The target is a bacterial SEC-C motif-containing protein.

Target sequence: MKESMDTCPCGSGKAFSECCEPFIRRTSKPHTAEQLMRSRFSAYTLNEVDYLWETHHPNYRAGLTKEAISHSAKNTDWTRLDVLDHQWTENSTTAIVEFKAFFNENGKEQNLHERSNFVKEGDQWLYTDGDFNPQRASNKTIGRNDPCPCGSGKKYKKCCGR

Starting nanobody, numbered sequentially along the chain: EVQLQESGGGLVQAGGSLRLSCAASGSTFSNNYMGWYRQAPGKQREVVAVIFNDGVLYYVDSVKGRFTISRDNAKNTVYLQMNSLKPEDTAVYYCNVSYLYGGYRAEWGKGTLVTVSS

Predicted starting complex, target first:
């Protein structure tokens, strides 16, 4: 792995300073929903609570607090992001980004698979909501011997799948 | 496809107590949290109390010292013990399970009405 300062946490392969940092520091705005999604992942790994709050659409924050964001970011060891699909066209005000976000828990790598919705208001892309188990991407089938998606470290058949 | 079932609401006199419970069923992921929220007539839904999966608690100031949130992870159930109830606590109380992992998803119960009479 290259030095961490040369590589953006979002997994783009670019330097942080040329990828997500300008967005998180507000010196530039994401042009696409994918750029926003990547910057929000980087912000989670860096505990950038205000950025995460400000880039989440206010009408979709029901139940969310800055304290919850901070707690989640500090207590999740996010390791990488795989962007799987980006449904967007030039001049669209809506977009979908499908991704897997990976984290370590109990000594094992786990992932969340989400299909996320985004809207553009003025010049700003905003995250709205997502489907944590997208039917098209997840296929909904977990092998009996696969790691349990709950993060227990047990096989599926011995945990959520019994 | 998390499903939430609230119970324990009702009519109570000021100064009284109620205990709300909410059982969640379906798949869950690590690092979720559960909470209670309320919506009074003509107001926006507000957070009342949250309990994280590691046991850390949050309460809105107006209920501190009167309400206690707890959870039973084996039953995937969250409770709200409401003591010293006041008429201004009258609201529909909603249970919530939230997932916050690079995105945000909340599942909500249908709500249970709590009415506090003077």
């Amino acid at each position: 792995m290259k030095e961490s300062m040369d590589t953006c946490p979002c997994g783009s392969g670019k330097a942080f300073s040329e990828c997500c940092e300008p967005f998180i520091r507000r010196t530039s705005k994401p042009h696409t929903a994918e750029q926003l999604m990547r910057s929000r992942f980087s912000a989670y790994t860096l505990n950038e609570v205000d950025y995460l709050w400000e880039t989440h659409h206010p009408n979709y924050r029901a139940g969310l607090t800055k304290e919850a964001i901070s707690h989640s970011a500090k207590n999740t060891d996010w390791t990488r992001l795989d962007v799987l699909d980006h449904q967007w066209t030039e001049n669209s005000t809506t977009a979908i980004v499908e991704f897997k976000a990976f984290f370590n828990e109990n000594g094992k790598e786990q992932n969340l698979h989400e299909r996320s919705n985004f809207v553009k208001e003025g010049d700003q892309w905003l995250y709205t909501d997502g489907d944590f188990n997208p039917q098209r991407a997840s296929n909904k089938t977990i092998g009996r011997n696969d790691p349990c998606p709950c993060g227990s470290g047990k096989k599926y058949k011995k945990c959520c799948g019994r | 496809e998390v499903q939430l079932q609230e119970s324990g609401g009702g009519l109570v006199q000021a100064g009284g107590s109620l205990r709300l419970s909410c059982a969640a069923s379906g798949s869950t992921f690590s690092n979720n949290y559960m909470g209670w929220y309320r919506q009074a007539p003509g107001k926006q839904r507000e957070v009342v109390a949250v309990i994280f999966n590691d046991g850390v608690l949050y309460y809105v100031d107006s209920v501190k010292g009167r309400f206690t949130i707890s959870r039973d992870n084996a039953k995937n159930t969250v409770y709200l013990q409401m003591n010293s109830l006041k008429p201004e606590d009258t609201a529909v109380y909603y249970c919530n399970v939230s997932y916050l992992y690079g995105g945000y998803r909340a599942e909500w119960g249908k709500g249970t009405l709590v009415t506090v009479s003077s």

All structures and binding outcomes here were predicted by a model, and none was measured experimentally.

## Mutant 1: Asp54Tyr

Binder Asp54, in CDR2, hydrogen-bonded to target His71. The Asp54Tyr variant was one to drop, with far worse predicted binding. It could not be placed reliably on the target, so I can only suspect that the lost bond or the added bulk was responsible.

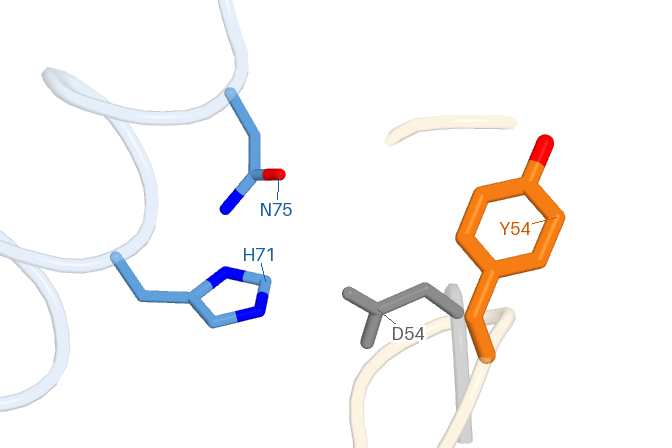
Asp54Tyr laid onto the earlier pose, with the old side chain gray, the new one orange, and target His71 and Asn75 blue. The close-ups each come from a single predicted structure, whose polar contacts are dashed; only those that persist from model to model count as bonds in the text.

## Mutant 2: Tyr104Leu

Binder Tyr104, in CDR3, lay against target His56, Ala62, Gly63 and Leu64. It hydrogen-bonded to the Ala62 backbone and, through its own backbone, to target Tyr127. The predicted effect of Tyr104Leu on binding was negative. No dependable pose emerged, but leucine has neither the ring nor the hydroxyl that probably suited this loop.

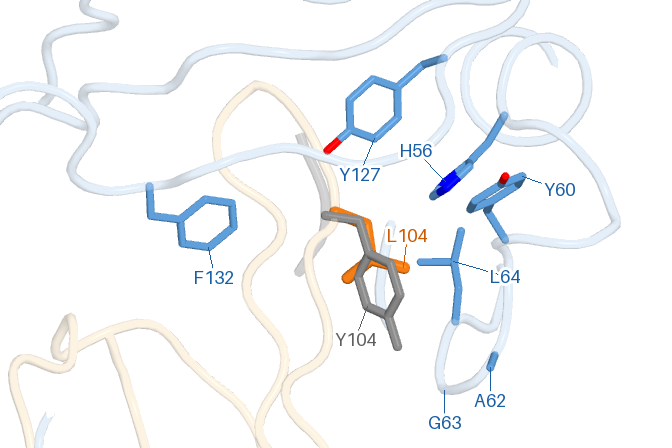
Tyr104Leu near target His56, Ala62, Leu64 and Tyr127.

## Mutant 3: Tyr99Arg/Leu100Val

In the binder's CDR3, Tyr99 rested on target Phe132, while Leu100 touched target Leu64, Ala68, Ile69 and Ser72 and made a backbone hydrogen bond to Ser72. In predicted binding, Tyr99Arg/Leu100Val was superior to the starting design, and both edits were carried forward.

Arg99 only grazed target Leu112 and Phe132. Val100 kept leucine's contacts and added target Tyr44. The compact valine may have fitted better against the helix, though neither edit was tested alone.

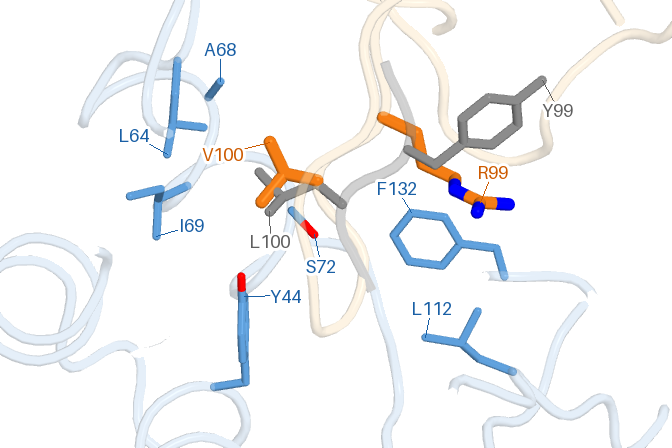
Tyr99Arg/Leu100Val with target Tyr44, Ala68, Ser72 and Phe132.

## Mutant 4: Phe52Thr

Binder Phe52, in CDR2, covered Ala68 and His71 on a target helix. When Phe52Thr was modeled, the complex was strongly destabilized. Its geometry was uncertain, but a small, polar threonine probably could not cover the same surface.

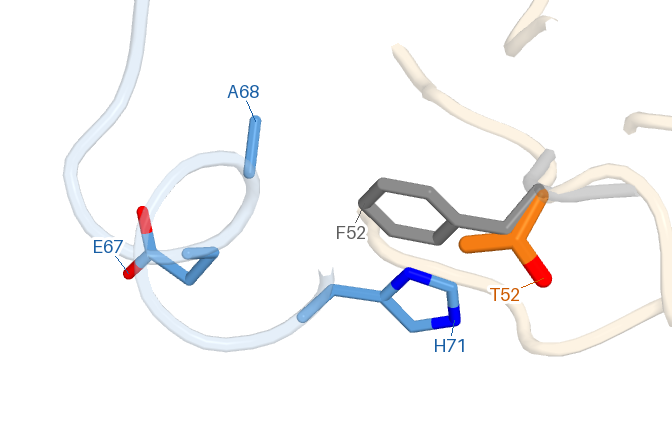
Phe52Thr laid onto the earlier pose, beside target Glu67, Ala68 and His71.

## Mutant 5: Tyr104Trp

Binder Tyr104 still touched target His56 and the Ala62–Leu64 loop, now hydrogen-bonding to the backbones of both Ala62 and Leu64. The Tyr104Trp variant was predicted to bind much less strongly than the best design so far.

The pose shifted, putting Trp104 among target Met37, Tyr44, Phe99 and Leu112. Binder Val100 lost target Ile69, and binder Tyr101 lost target Leu112. The new hydrophobic contacts apparently did not make up for leaving the loop.

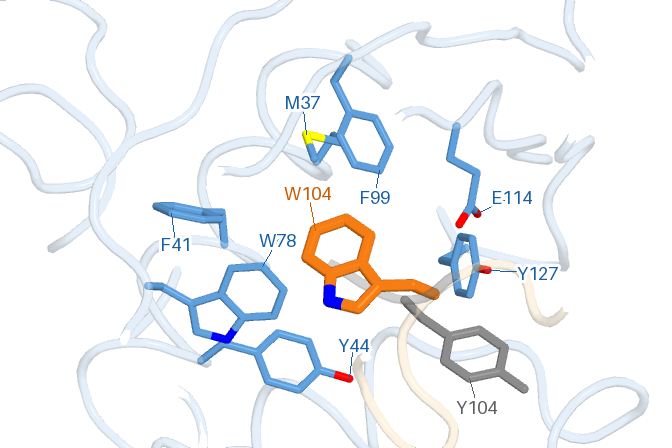
Tyr104Trp with the old binder laid onto the new pose, near target Met37, Tyr44 and Phe99.

## Mutant 6: Arg99Ala/Arg105Glu

Binder Arg99 brushed target Leu112 and Phe132, and binder Arg105, also in CDR3, leaned on Phe132. The Arg99Ala/Arg105Glu variant was discarded, as its computed binding was far worse. With no trustworthy pose, lost packing could not be told apart from the charge change, nor one edit from the other.

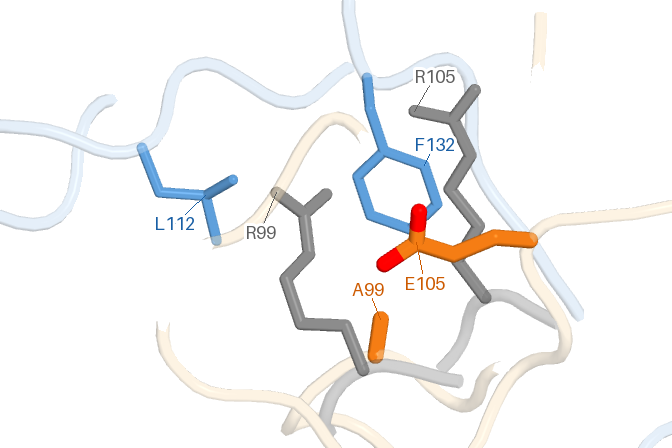
Arg99Ala/Arg105Glu laid onto the earlier pose, near target Leu112 and Phe132.

## Mutant 7: Gly102Leu

Binder Gly102, in CDR3, scarcely reached target Arg40, Tyr44, Trp78 and Leu112. The effect of Gly102Leu on modeled binding was positive, and the edit was kept.

Leu102 nestled among target Phe41, Tyr44, Trp78, Phe99 and Leu112, and its backbone hydrogen-bonded to Arg40. It likely filled a largely aromatic pocket that glycine had left empty, burying nonpolar surface on both partners.

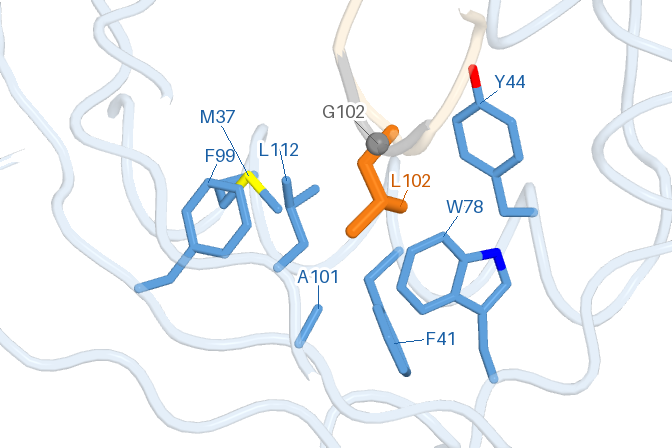
Gly102Leu among target Phe41, Tyr44, Trp78, Phe99 and Leu112.

## Mutant 8: Tyr104Trp alongside Leu102

Tyr104Trp came up again, with binder Tyr104 now touching target His56, Ala62 and Leu64 and retaining both bonds to the loop backbone. In predicted binding, this mutant was inferior to the best design so far.

This time Trp104 stayed on the loop, but without those bonds or the His56 contact, which probably explained the decline. Elsewhere, binder Arg99 gained a salt bridge to target Glu105, and binder Tyr101 lost target Thr76.

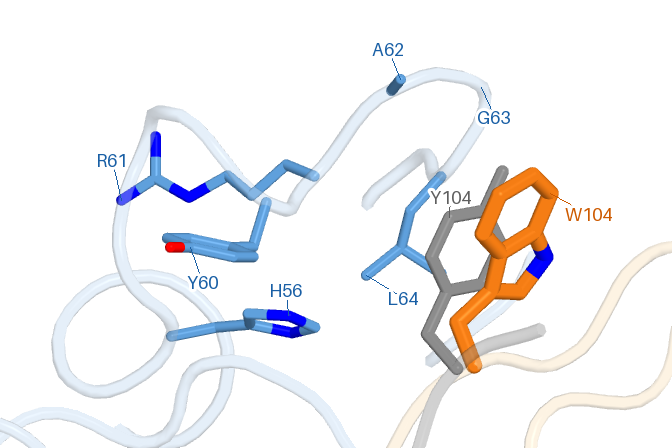
Tyr104Trp beside target His56, Ala62, Gly63 and Leu64.

## Mutant 9: Tyr101Leu

Binder Tyr101, in CDR3, contacted target Thr76, Trp78, Phe103 and Leu112. When Tyr101Leu was modeled, the complex was stabilized, making this the best design so far.

Leu101 gave up Thr76 but kept the hydrophobic partners. The backbone bond of binder Leu102 moved from target Arg40 to Tyr44, and binder Val100 lost target Leu64 and Ile69. A smaller, wholly nonpolar side chain may have suited this patch, though the contacts alone did not explain the gain.

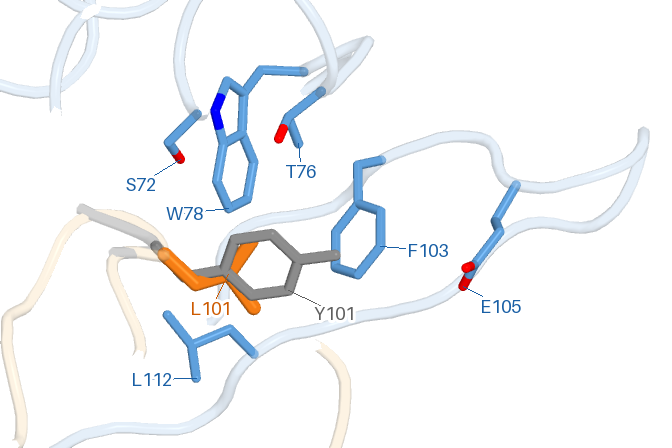
Tyr101Leu with target Thr76, Trp78, Phe103 and Leu112.

## Mutant 10: Tyr104His

Binder Tyr104 now met target His56, Arg61, Ala62 and Leu64, with hydrogen bonds to Ala62, Leu64 and Tyr127. The Tyr104His variant was predicted to bind less strongly.

His104 touched target Gly63 and Leu64 but kept only the Ala62 bond, perhaps because it lacked tyrosine's reach. New polar links from binder Asn31 and Arg99 to target Glu105 did not compensate.

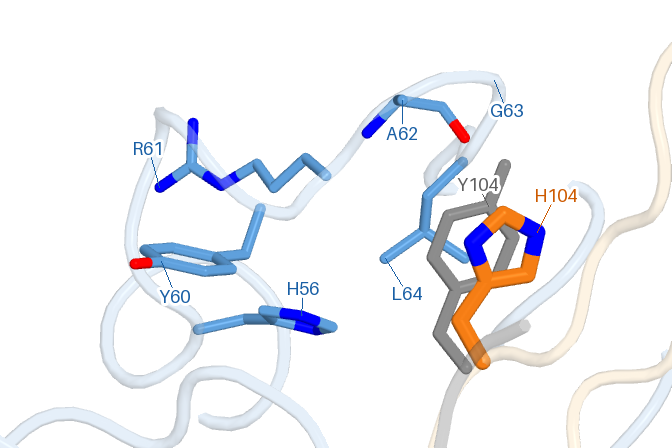
Tyr104His near target His56, Arg61, Ala62 and Leu64.

## Mutant 11: Phe52Leu

Binder Phe52 still spanned target Ala68 and His71. The Phe52Leu variant was dropped for weaker predicted binding.

Leu52 reached only His71, which lost binder Asp54 and Val56 as partners and gained a hydrogen bond from binder Tyr33. Binder Leu57 picked up target Glu67 and Ala68. Together with the threonine result, this suggested that the helix favored a broad ring over hydrophobicity alone.

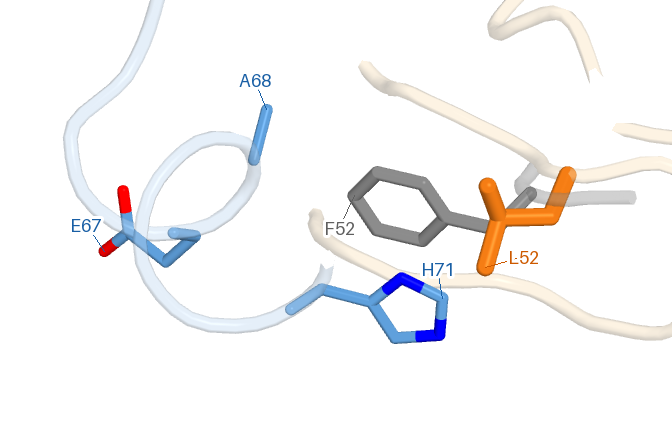
Phe52Leu beside target Glu67, Ala68 and His71.

## Mutant 12: Val100Gly

Binder Val100 sat against target Tyr44, Ala68 and Ser72, with its backbone bonded to Ser72. The computed effect of Val100Gly on binding was strongly negative. No convincing pose was found. Glycine presumably removed the packing and made CDR3 floppier.

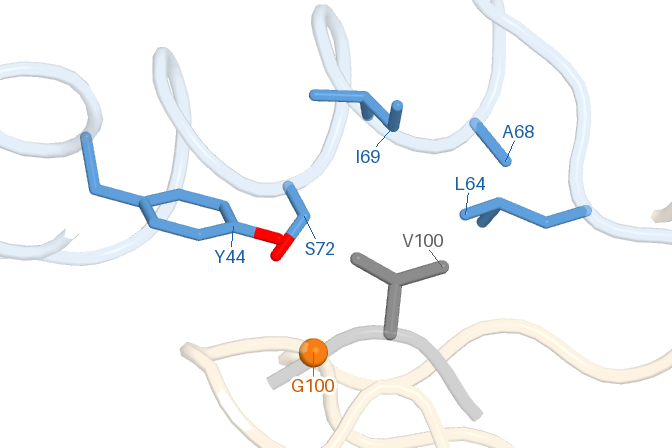
Val100Gly with target Tyr44, Ala68 and Ser72.

## Mutant 13: Leu102Phe

Binder Leu102 occupied the pocket of target Phe41, Tyr44, Trp78, Phe99 and Leu112. In predicted binding, Leu102Phe was about on par with the best design so far, so leucine stayed.

Phe102 kept the backbone bond to Tyr44 and traded Leu112 for target Met37 and Arg40, while binder Tyr104 lost target His56 and Tyr127. The pocket seemed to accept the ring, with any benefit perhaps offset by those losses.

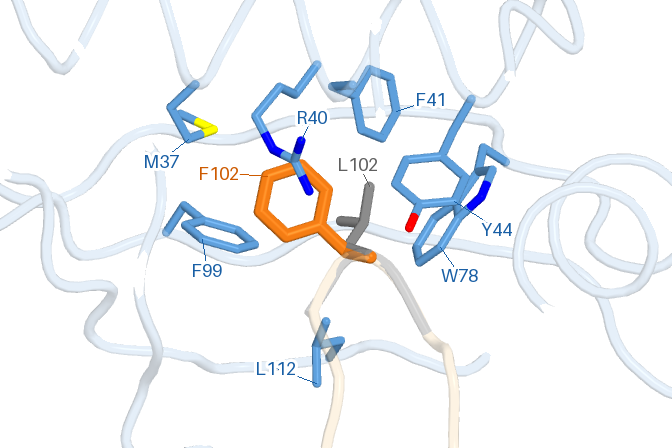
Leu102Phe among target Met37, Phe41, Tyr44, Trp78 and Phe99.

## Mutant 14: Gly103Tyr/Arg105Ser

In the binder's CDR3, Gly103 lightly touched target Glu114 and Tyr127, and Arg105 rested on target Phe132. When Gly103Tyr/Arg105Ser was modeled, the complex was greatly destabilized.

Tyr103 contacted target Leu112, Glu114, Tyr127 and Phe132, but Ser105 hardly reached Phe132 and the pose shifted. Binder Leu102 lost its bond to target Tyr44, and binder Tyr104 lost target His56 and Tyr127. Crowding at 103, lost support at 105, or both could have displaced the loop.

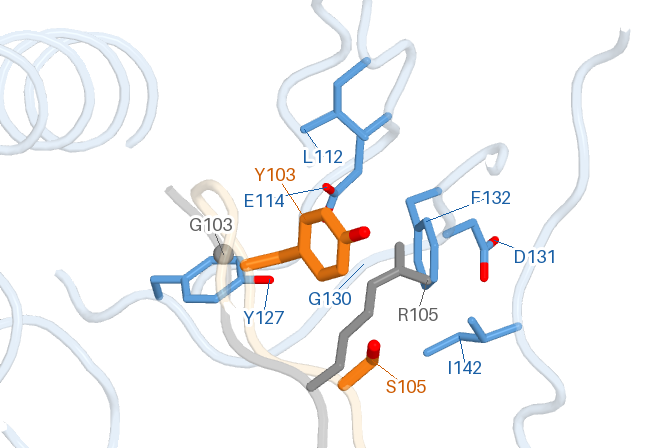
Gly103Tyr/Arg105Ser near target Leu112, Glu114, Tyr127 and Phe132.

## Mutant 15: Leu101Val/Leu102Ile

Binder Leu101 lay on target Trp78, Phe103 and Leu112, while binder Leu102 filled the neighboring pocket. The Leu101Val/Leu102Ile variant was predicted to bind far less strongly.

Val101 lost target Phe103, and Ile102 exchanged target Leu112 for Met37. Their backbones bonded to target Tyr44 and Arg40, respectively, and binder Val100 regained target Leu64 and Ile69. Side chains that branch next to the backbone may have fitted poorly here, but neither edit could be singled out.

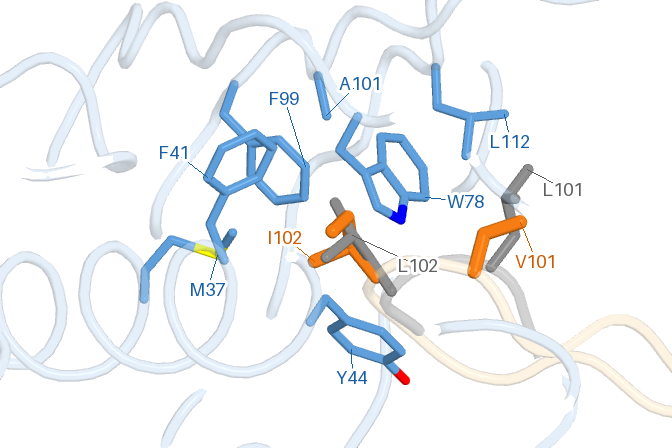
Leu101Val/Leu102Ile with target Met37, Tyr44, Trp78 and Leu112.

## Mutant 16: Arg99Tyr/Leu101Phe

Binder Arg99 skimmed target Leu112 and Phe132, and binder Leu101 touched target Trp78, Phe103 and Leu112. The Arg99Tyr/Leu101Phe variant was set aside, with much worse modeled binding.

Tyr99 settled on Phe132, while Phe101 kept leucine's partners and added target Thr76 and a backbone bond to target Tyr44. Binder Val100 swapped target Tyr44 for Leu64 and Ile69. These contacts did not explain the drop, although earlier gains had accompanied the removal of rings at both edited positions.

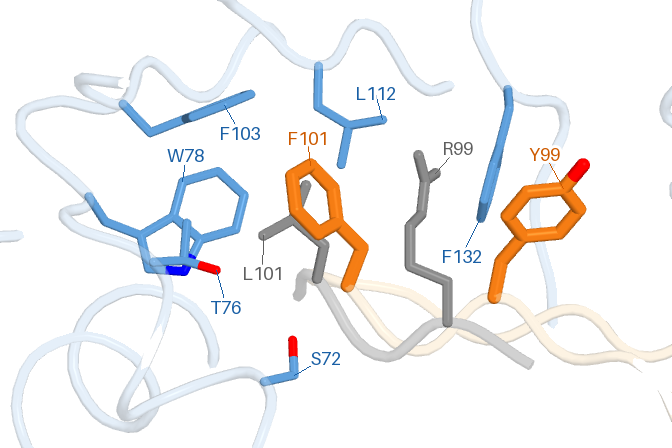
Arg99Tyr/Leu101Phe near target Thr76, Trp78, Phe103 and Phe132.

## What this target wants

The best design overall carried Tyr99Arg/Leu100Val/Tyr101Leu/Gly102Leu. It had a confidently modeled interface and was predicted to bind far better than the starting nanobody.

Final sequence: EVQLQESGGGLVQAGGSLRLSCAASGSTFSNNYMGWYRQAPGKQREVVAVIFNDGVLYYVDSVKGRFTISRDNAKNTVYLQMNSLKPEDTAVYYCNVSRVLLGYRAEWGKGTLVTVSS

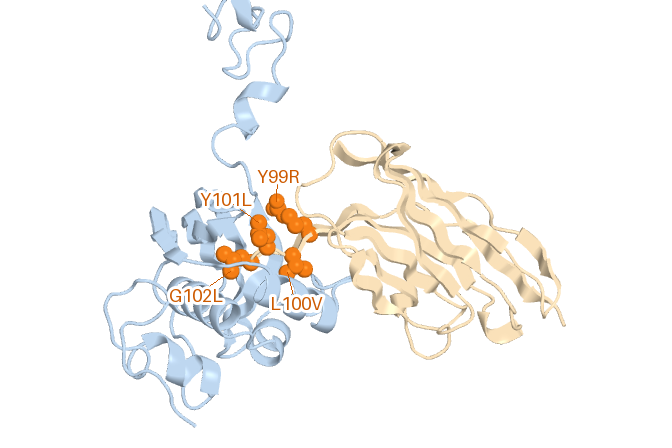
The final complex, with the target pale blue, the binder pale orange and the side chains changed from the start as orange spheres.

The predictions favored a hydrophobic stretch in the binder's CDR3: valine at 100 against target Ala68 and Ser72, leucine at 101 on target Trp78, Phe103 and Leu112, and leucine or phenylalanine at 102 in the aromatic pocket. Binder Tyr104, which hydrogen-bonded to the target's loop backbone, outperformed every replacement tried. In the binder's CDR2, the models preferred the Phe52 ring and the short, hydrogen-bonding Asp54 beside target His71. Binder Arg99, Gly103 and Arg105 also looked worth keeping, though they were only tested in paired edits.

The changes to avoid, as modeled, were shrinking binder position 52, putting tyrosine at 54, stripping the side chain from 100 and replacing Tyr104. Extra contacts alone were a poor guide: added bulk helped where it filled the pocket at 102, while both mutants seen to shift the pose fared far worse.